Researcher: The target is a ComE-like DNA-binding protein of the DNA uptake family, from Halomonas: MASQARDCIDLNSASVERLDELPHVGPARAEDIVRGRPWASPDELTRIGGIGSGRFEDIQESGLLCR

The starting antibody Fv is: VH: EVQLQQSGVELVRAGSSVKMSCKASGYTFTEYFMNWVKQRPGQGLEWIGYNYPGEDYTAYNEKFKGKTTLTVDKSSSTAYMQLRSLTSEDSAVYFCARSEYFDGSSAMAYWGQGTTLTVSS VL: DIQMTQIPSSLSASLGDRVSISCRASQDIDDVLNWYQQKPDGTIKLLIYFASNLQSGVPSRFSGSGSGTDYSLTISNLEQEDIATYFCQQSDSSPRTFGGGTKLEIK

Structure prediction before any mutation:
């Protein structure tokens, strides 16, 4: 619901620049997200190098991802 | 074997434009990000931007927006960089380089040989 | 932009020596740090990715270490072919940025 003034970030369609807005996601991890499409659920992000359960929890708690 | 073959040396006048190429082979062109990197004589490296041909996506270092246009031709597996309004500051060697994925690094594992651009008054 | 500071800017060493090159980022880059070698003929290759992983085909005398803001490249048992300029590079924040380079010469 944080995205009423802005759309939420969709792992399967967002630009690298939008993905870069996620906590712990810079250019390198955003590229990995793009190349790993499609994502069935956000918890699959832990497959990306450097995103463990703790960082994934931060991403989830940001409220930026589409449900 | 992955290869990136860049176009040849360019000698151009200030104020003009130039377009250089990077032809990729040995892999599926649409599956990887293609970067461009500038190296001025005796100086370090600057990242310019990239294309991701699979989604027709382009991103630029803010410093190079307005100076550069990055395009791809998927049918020929070729990336292009155009530089406009050339000045002596644009004299450099320009490299293309392919990024890897899923290792969390976005490291550029494969590099072209470089294209030398000299801008004359 | 993240500033990447490499020290030293140049160094001279003997065959068989161990040398280390320092790379410091202006903020934590979470190990998203790569090392490249540029030979005198201008060709560039990847040596180390994600701070410490050795790229395929690179001799094991190269190693990377560090975390947070401070990283290093170590070359043990220097060989003549190691004459090159070495660059670190971060991809944790846009735009990706390189260190200023370290020119290595063999006495």
């Amino acid at each position: 619901m944080a995205s009423q003034a802005r759309d939420c970030i969709d792992l399967n369609s967002a630009s690298v620049e939008r993905l870069d807005e996620l906590p712990h996601v810079g250019p390198a991890r955003a590229e990995d997200i793009v190349r790993g499409r499609p994502w069935a659920s956000p918890d699959e992000l832990t497959r990306i190098g450097g995103i463990g359960s703790g960082r994934f929890e931060d991403i989830q708690e940001s409220g930026l991802l589409c449900r | 074997e992955v290869q990136l073959q860049q176009s040849g040396v360019e000698l151009v006048r200030a104020g003009s434009s130039v377009k250089m190429s990077c032809k990729a082979s040995g892999y599926t062109f649409t599956e990887y990000f293609m970067n461009w990197v500038k190296q001025r004589p005796g100086q370090g490296l600057e990242w310019i931007g990239y294309n991701y041909p699979g989604e027709d996506y382009t991103a630029y270092n803010e410093k190079f927006k307005g100076k550069t246009t990055l395009t791809v031709d998927k049918s020929s597996s070729t990336a292009y960089m155009q530089l406009r309004s050339l000045t002596s500051e644009d004299s450099a060697v320009y490299f293309c380089a392919r990024s890897e994925y899923f290792d969390g690094s976005s490291a550029m594992a494969y590099w072209g040989q470089g294209t030398t651009l000299t801008v004359s008054s | 932009d993240i500033q990447m500071t490499q020290i030293p800017s140049s160094l001279s060493a003997s065959l068989g020596d161990r040398v280390s090159i320092s790379c410091r980022a202006s903020q934590d880059i979470d190990d998203v740090l790569n090392w490249y070698q540029q030979k005198p003929d201008g060709t560039i290759k990847l040596l180390i990715y994600f701070a410490s992983n050795l790229q395929s085909g690179v001799p094991s005398r190269f190693s990377g270490s560090g975390s947070g803001t401070d990283y290093s490249l170590t070359i043990s048992n220097l060989e003549q072919e190691d004459i090159a300029t070495y660059f670190c590079q971060q991809s944790d924040s846009s735009p990706r940025t390189f260190g200023g380079g370290t020119k290595l010469e063999i006495k």

How does it sit?

Modeller: Every structure and binding outcome here is predicted from modelled complexes, not measured. Numbering is sequential along each chain. Heavy-chain Phe33, Tyr52 and Tyr57 cover a patch around target Val16 and Val34, while heavy-chain Phe102 reaches target Trp39 and Ile48. Salt bridges join heavy-chain Glu55 to target Arg37, light-chain Asp30 to target Arg29 and Arg55, and light-chain Arg96 to target Glu31.

Researcher: What does heavy-chain G104L do?

Modeller: Computed binding goes down. This CDR-H3 glycine hydrogen-bonds through its backbone to target Asp32. Leucine may crowd that approach, but the variant has no reliable pose to confirm it.

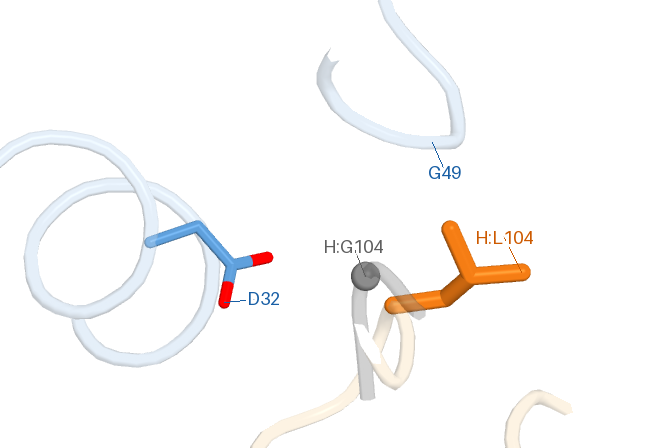
Heavy-chain G104L near target Asp32 and Gly49, with the old residue gray, the new one orange and target residues blue. Only one of the repeated predictions is pictured each time, with dashes for its possible hydrogen bonds; the text goes by what most predictions agree on, which may be fewer bonds.

Researcher: And heavy-chain F102R, in the same loop?

Modeller: It lowers computed binding. Phenylalanine lies against target Asp32, Gly36, Trp39 and Ile48. Arginine's placement is uncertain, but its charge probably suits this partly hydrophobic patch poorly.

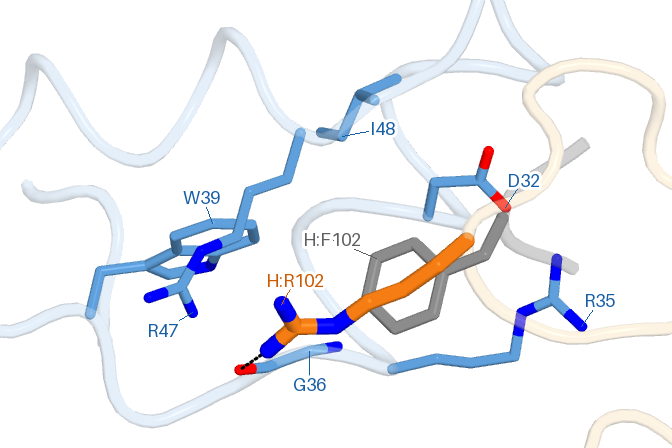
Heavy-chain F102R beside target Asp32, Gly36, Trp39 and Ile48.

Researcher: What about heavy-chain S105N and S106R with light-chain D30E and R96Q?

Modeller: Computed binding goes down. In the incumbent, heavy-chain Ser105 only grazes the target, but heavy-chain Ser106 and light-chain Arg96 both bond to target Glu31, and light-chain Asp30 pairs with target arginines. Disturbing those partnerships could explain the drop, though without a dependable pose or separate swaps, no single cause stands out.

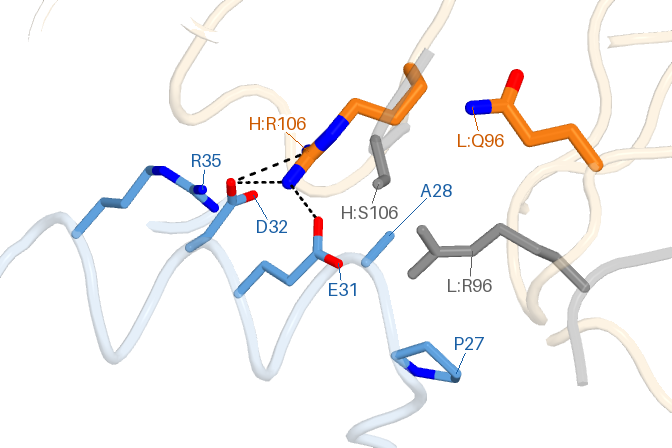
Heavy-chain S106R and light-chain R96Q near target Ala28, Glu31 and Asp32.

Researcher: Heavy-chain Y57D and S99R with light-chain D30V and S91T?

Modeller: Together they send computed binding down, and the new contacts are unresolved. The variant removes the heavy-chain Tyr57 ring from target Ser15 and Val16, along with the charge of light-chain Asp30. It also alters heavy-chain Ser99 and light-chain Ser91, whose backbones bond to target Arg35 and Ala28 respectively. Any of these could contribute.

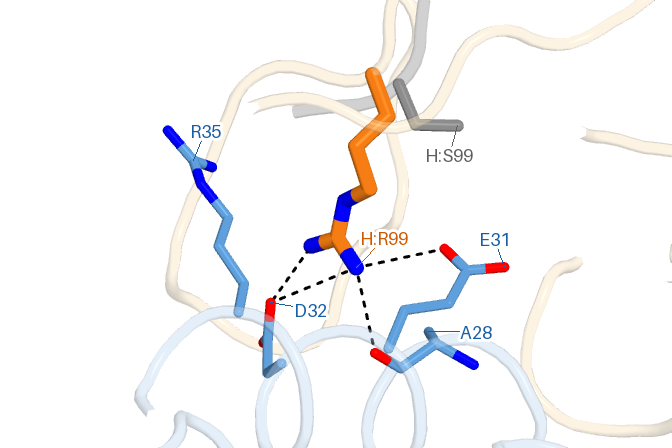
Heavy-chain S99R near target Glu31, Asp32 and Arg35.

Researcher: How does light-chain S94D fare?

Modeller: Computed binding goes up, making this the incumbent. The CDR-L3 serine only brushes target Asp20 and Pro27, whereas aspartate rests against Pro27. That closer fit may outweigh two losses: heavy-chain Tyr50's packing on target Glu31 and heavy-chain Gly104's bond to target Asp32.

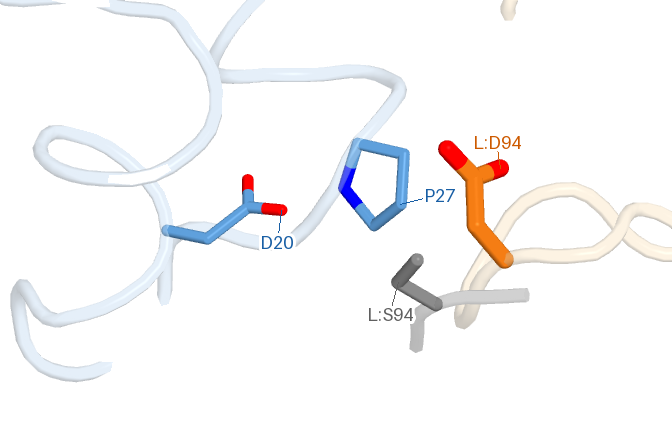
Light-chain S94D beside target Asp20 and Pro27.

Researcher: What happens with heavy-chain S106L?

Modeller: Computed binding falls. Serine contacts target Ala28 and hydrogen-bonds to target Glu31. Leucine's side chain cannot make that bond and perhaps gains nothing in exchange in this setting, but the variant cannot be placed with confidence.

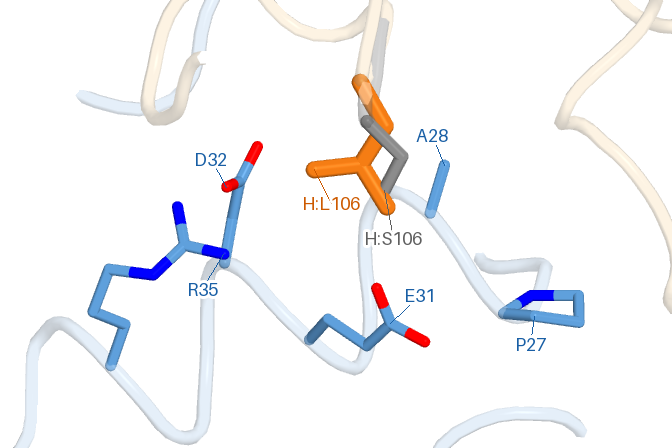
Heavy-chain S106L near target Ala28, Glu31 and Asp32.

Researcher: And heavy-chain D103N?

Modeller: Computed binding holds about level, so the incumbent stays. Either residue merely skims target Asp32 and Gly49, suggesting the charge matters little. Heavy-chain Gly104 regains its bond to target Asp32 without evident benefit.

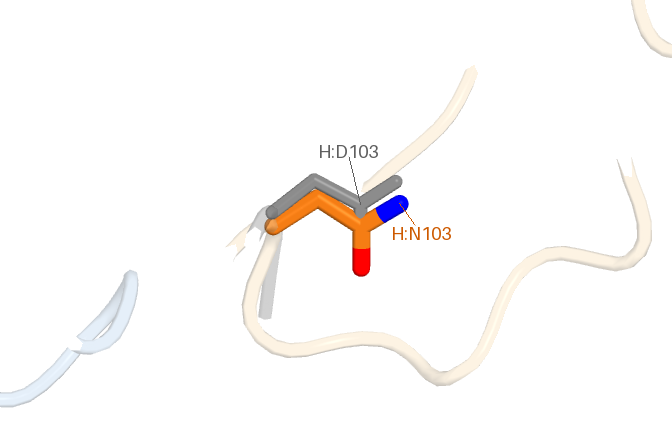
Heavy-chain D103N, with no target residue close enough to be drawn.

Researcher: What about heavy-chain Y32W, S99T, D103N and S106L together?

Modeller: Computed binding goes up sharply, and all four swaps join the incumbent. The pose shifts. On the heavy chain, Trp32 lies against target Arg35 as tyrosine did, and Asn103 only grazes target Arg47. Thr99 packs against and hydrogen-bonds to target Glu31, which Ser99 hardly reached, while Leu106 settles onto target Glu31 and Asp32.

Elsewhere, heavy-chain Tyr50 gains packing and a hydrogen bond at target Pro27, and heavy-chain Tyr52 reaches target Val16. Heavy-chain Glu55 loses its salt bridge, and heavy-chain Phe102 loses its bond to target Asp32 and contact with Gly36.

Since S106L alone lowers computed binding, context matters. Perhaps threonine takes over the bond to target Glu31, freeing leucine to pack, but no variant isolates that pairing.

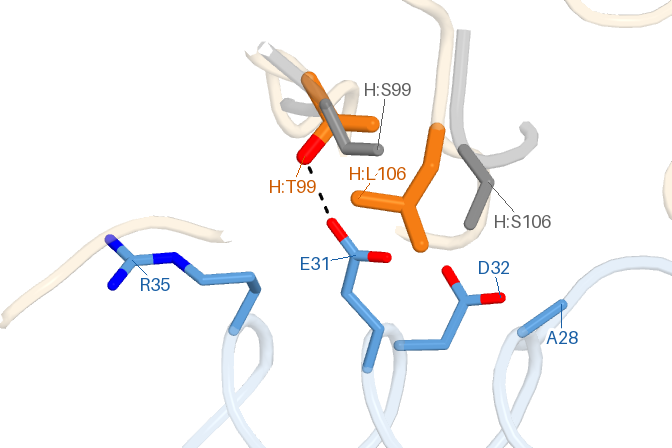
Heavy-chain S106L and S99T near target Glu31 and Asp32, with the old binder laid onto the new pose.

Researcher: What does heavy-chain L106R do?

Modeller: Computed binding goes down steeply. Arginine forms a salt bridge with target Asp32, but gives up leucine's packing on target Glu31 and brings positive charge close to target Arg29. Heavy-chain Gly104 and light-chain Phe50 lose their hold on target Gly49, and light-chain Asp92 loses its bridge to target Arg55. Repulsion and these losses probably outweigh the new bridge.

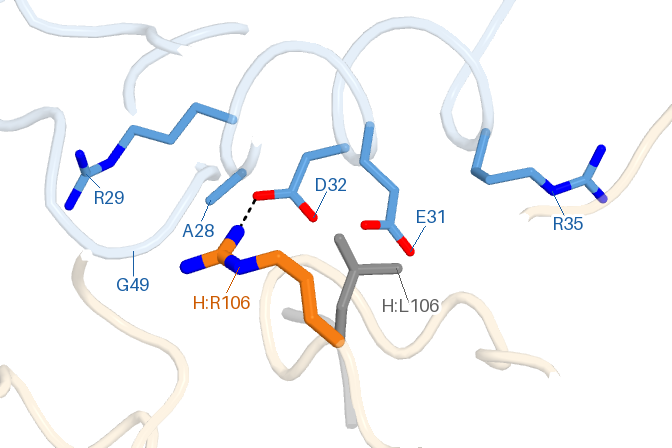
Heavy-chain L106R among target Ala28, Arg29, Glu31 and Asp32.

Researcher: Heavy-chain E31R, Y52S and T99V with light-chain D30G?

Modeller: There is a large drop in computed binding, and no trustworthy pose. The swaps remove the heavy-chain Tyr52 ring from target Val16 and Val34, and the heavy-chain Thr99 hydroxyl near target Glu31. They also replace heavy-chain Glu31, whose backbone bonds to target Arg35, and light-chain Asp30, which bonds to target Gly50. Their effects cannot be separated.

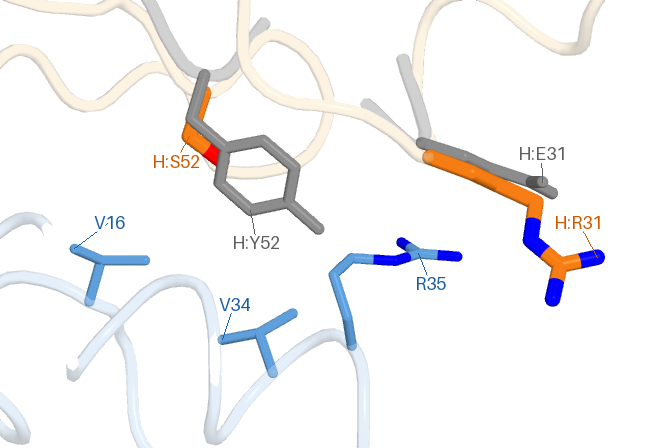
Heavy-chain Y52S and E31R near target Val16, Val34 and Arg35.

Researcher: How about light-chain D30N?

Modeller: Computed binding goes up, and the swap is kept. In the incumbent, this CDR-L1 aspartate no longer pairs with arginines; it contacts target Gly50 and hydrogen-bonds to its backbone. Asparagine keeps only the packing, so the contacts don't explain the gain. A neutral amide may cost less to shield from water.

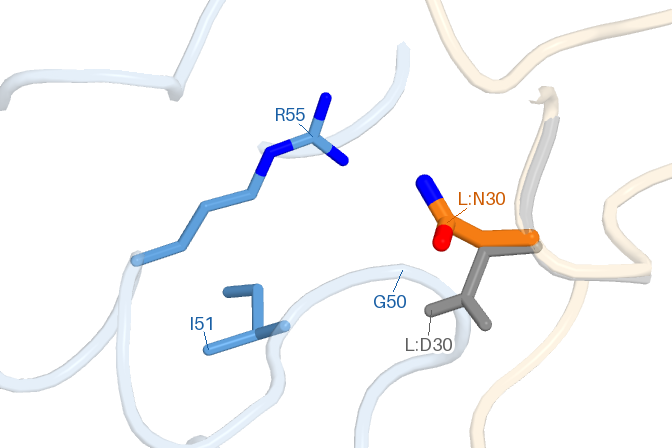
Light-chain D30N beside target Gly50, Ile51 and Arg55.

Researcher: And heavy-chain E55Q?

Modeller: That takes computed binding far down. Both residues touch target Ser15 and hydrogen-bond to the backbone of target Val16, but glutamine loses the packing against Val16. This seems too little for such a fall; possibly the charged carboxylate is a stronger partner for that backbone.

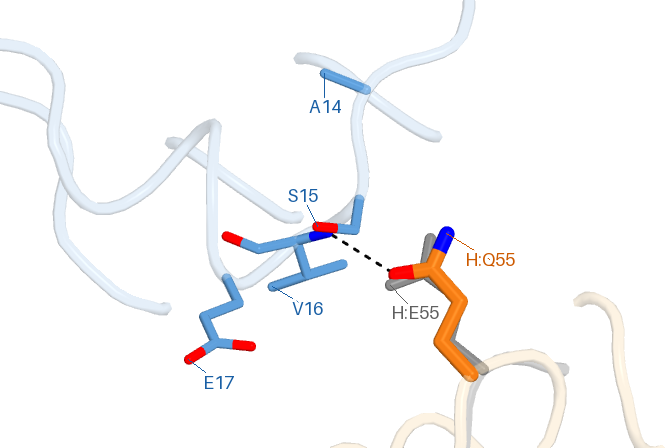
Heavy-chain E55Q beside target Ser15, Val16 and Glu17.

Researcher: What comes of heavy-chain F33Y, Y50G, N103S and G104S?

Modeller: Computed binding drops heavily, leaving the pose uncertain. In the incumbent's heavy chain, Phe33 covers target Val16, Glu31 and Val34, Tyr50 holds target Pro27, and Gly104 bonds backbone to backbone with target Gly49, while Asn103 is peripheral. Losing a ring or crowding close contacts could each be responsible.

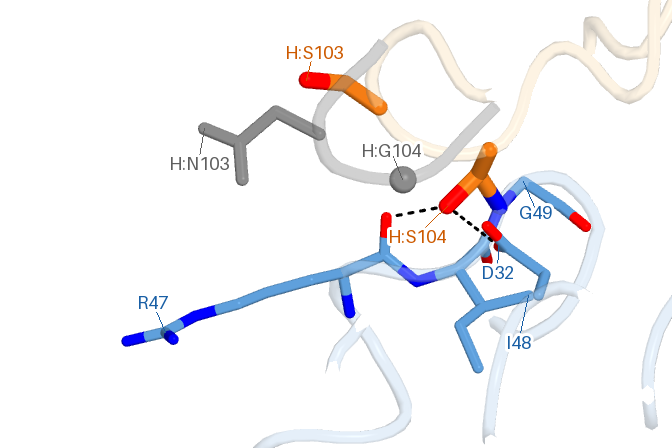
Heavy-chain G104S and N103S near target Asp32, Arg47, Ile48 and Gly49.

Researcher: Light-chain I29V?

Modeller: Computed binding is essentially unchanged, and the incumbent stands. Neither residue makes lasting contact with the target, which likely explains why trimming the side chain matters little.

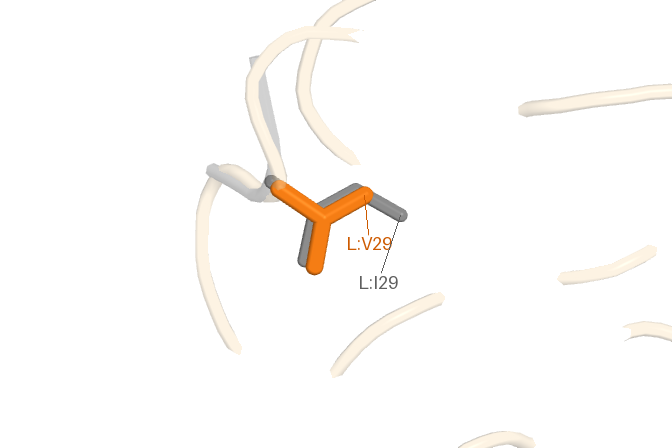
Light-chain I29V, with no target residue near enough to be drawn.

Researcher: And heavy-chain Y57M?

Modeller: Computed binding goes down. This CDR-H2 tyrosine lies across target Val16 and Glu17 and hydrogen-bonds to target Asp20. Methionine retains only the Val16 contact, suggesting that both ring and hydroxyl are useful.

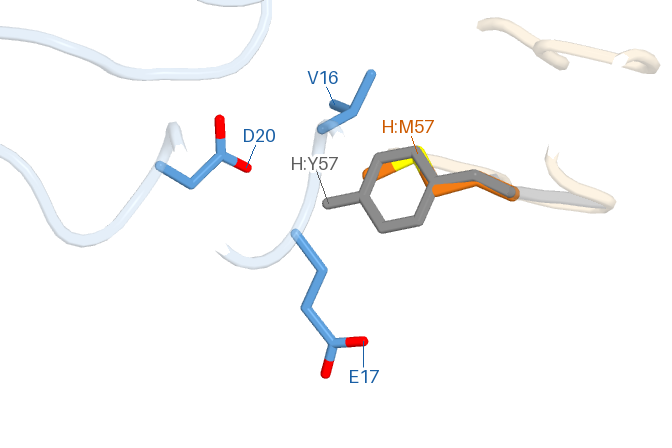
Heavy-chain Y57M beside target Val16, Glu17 and Asp20.

Researcher: Which design is best overall?

Modeller: The one carrying heavy-chain Y32W, S99T, D103N and S106L with light-chain D30N and S94D. Its computed binding is far above the start's, and its interface is confidently predicted: VH: EVQLQQSGVELVRAGSSVKMSCKASGYTFTEWFMNWVKQRPGQGLEWIGYNYPGEDYTAYNEKFKGKTTLTVDKSSSTAYMQLRSLTSEDSAVYFCARTEYFNGSLAMAYWGQGTTLTVSS VL: DIQMTQIPSSLSASLGDRVSISCRASQDINDVLNWYQQKPDGTIKLLIYFASNLQSGVPSRFSGSGSGTDYSLTISNLEQEDIATYFCQQSDSDPRTFGGGTKLEIK

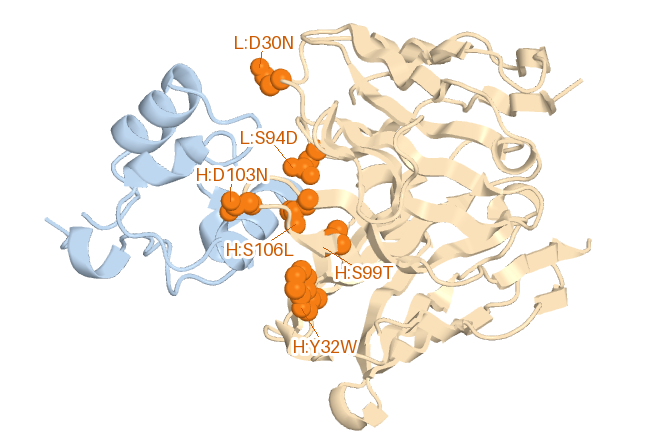
The final complex, target pale blue and binder pale orange, with side chains that differ from the start as orange spheres.

Researcher: What does this target want from a binder?

Modeller: The predictions favor heavy-chain aromatics: Phe33, Tyr52 and Tyr57 around target Val16, Tyr50 on target Pro27, and Trp32 and Tyr101 on target Arg35. Around target Glu31, they favor a small hydrogen-bonding residue and a hydrophobic one together, heavy-chain Thr99 and Leu106, alongside positive light-chain Arg96.

Charge preferences are local. Acids suit heavy-chain 55 by the target's Val16 backbone, light-chain 92 by target Arg29 and Arg55, and light-chain 94 by target Pro27, while a neutral amide suits light-chain 30 in the final pose. The predictions argue against arginine at heavy-chain 102 or 106, bulk at heavy-chain Gly104, neutralizing heavy-chain Glu55, and stripping away the interface's aromatic rings.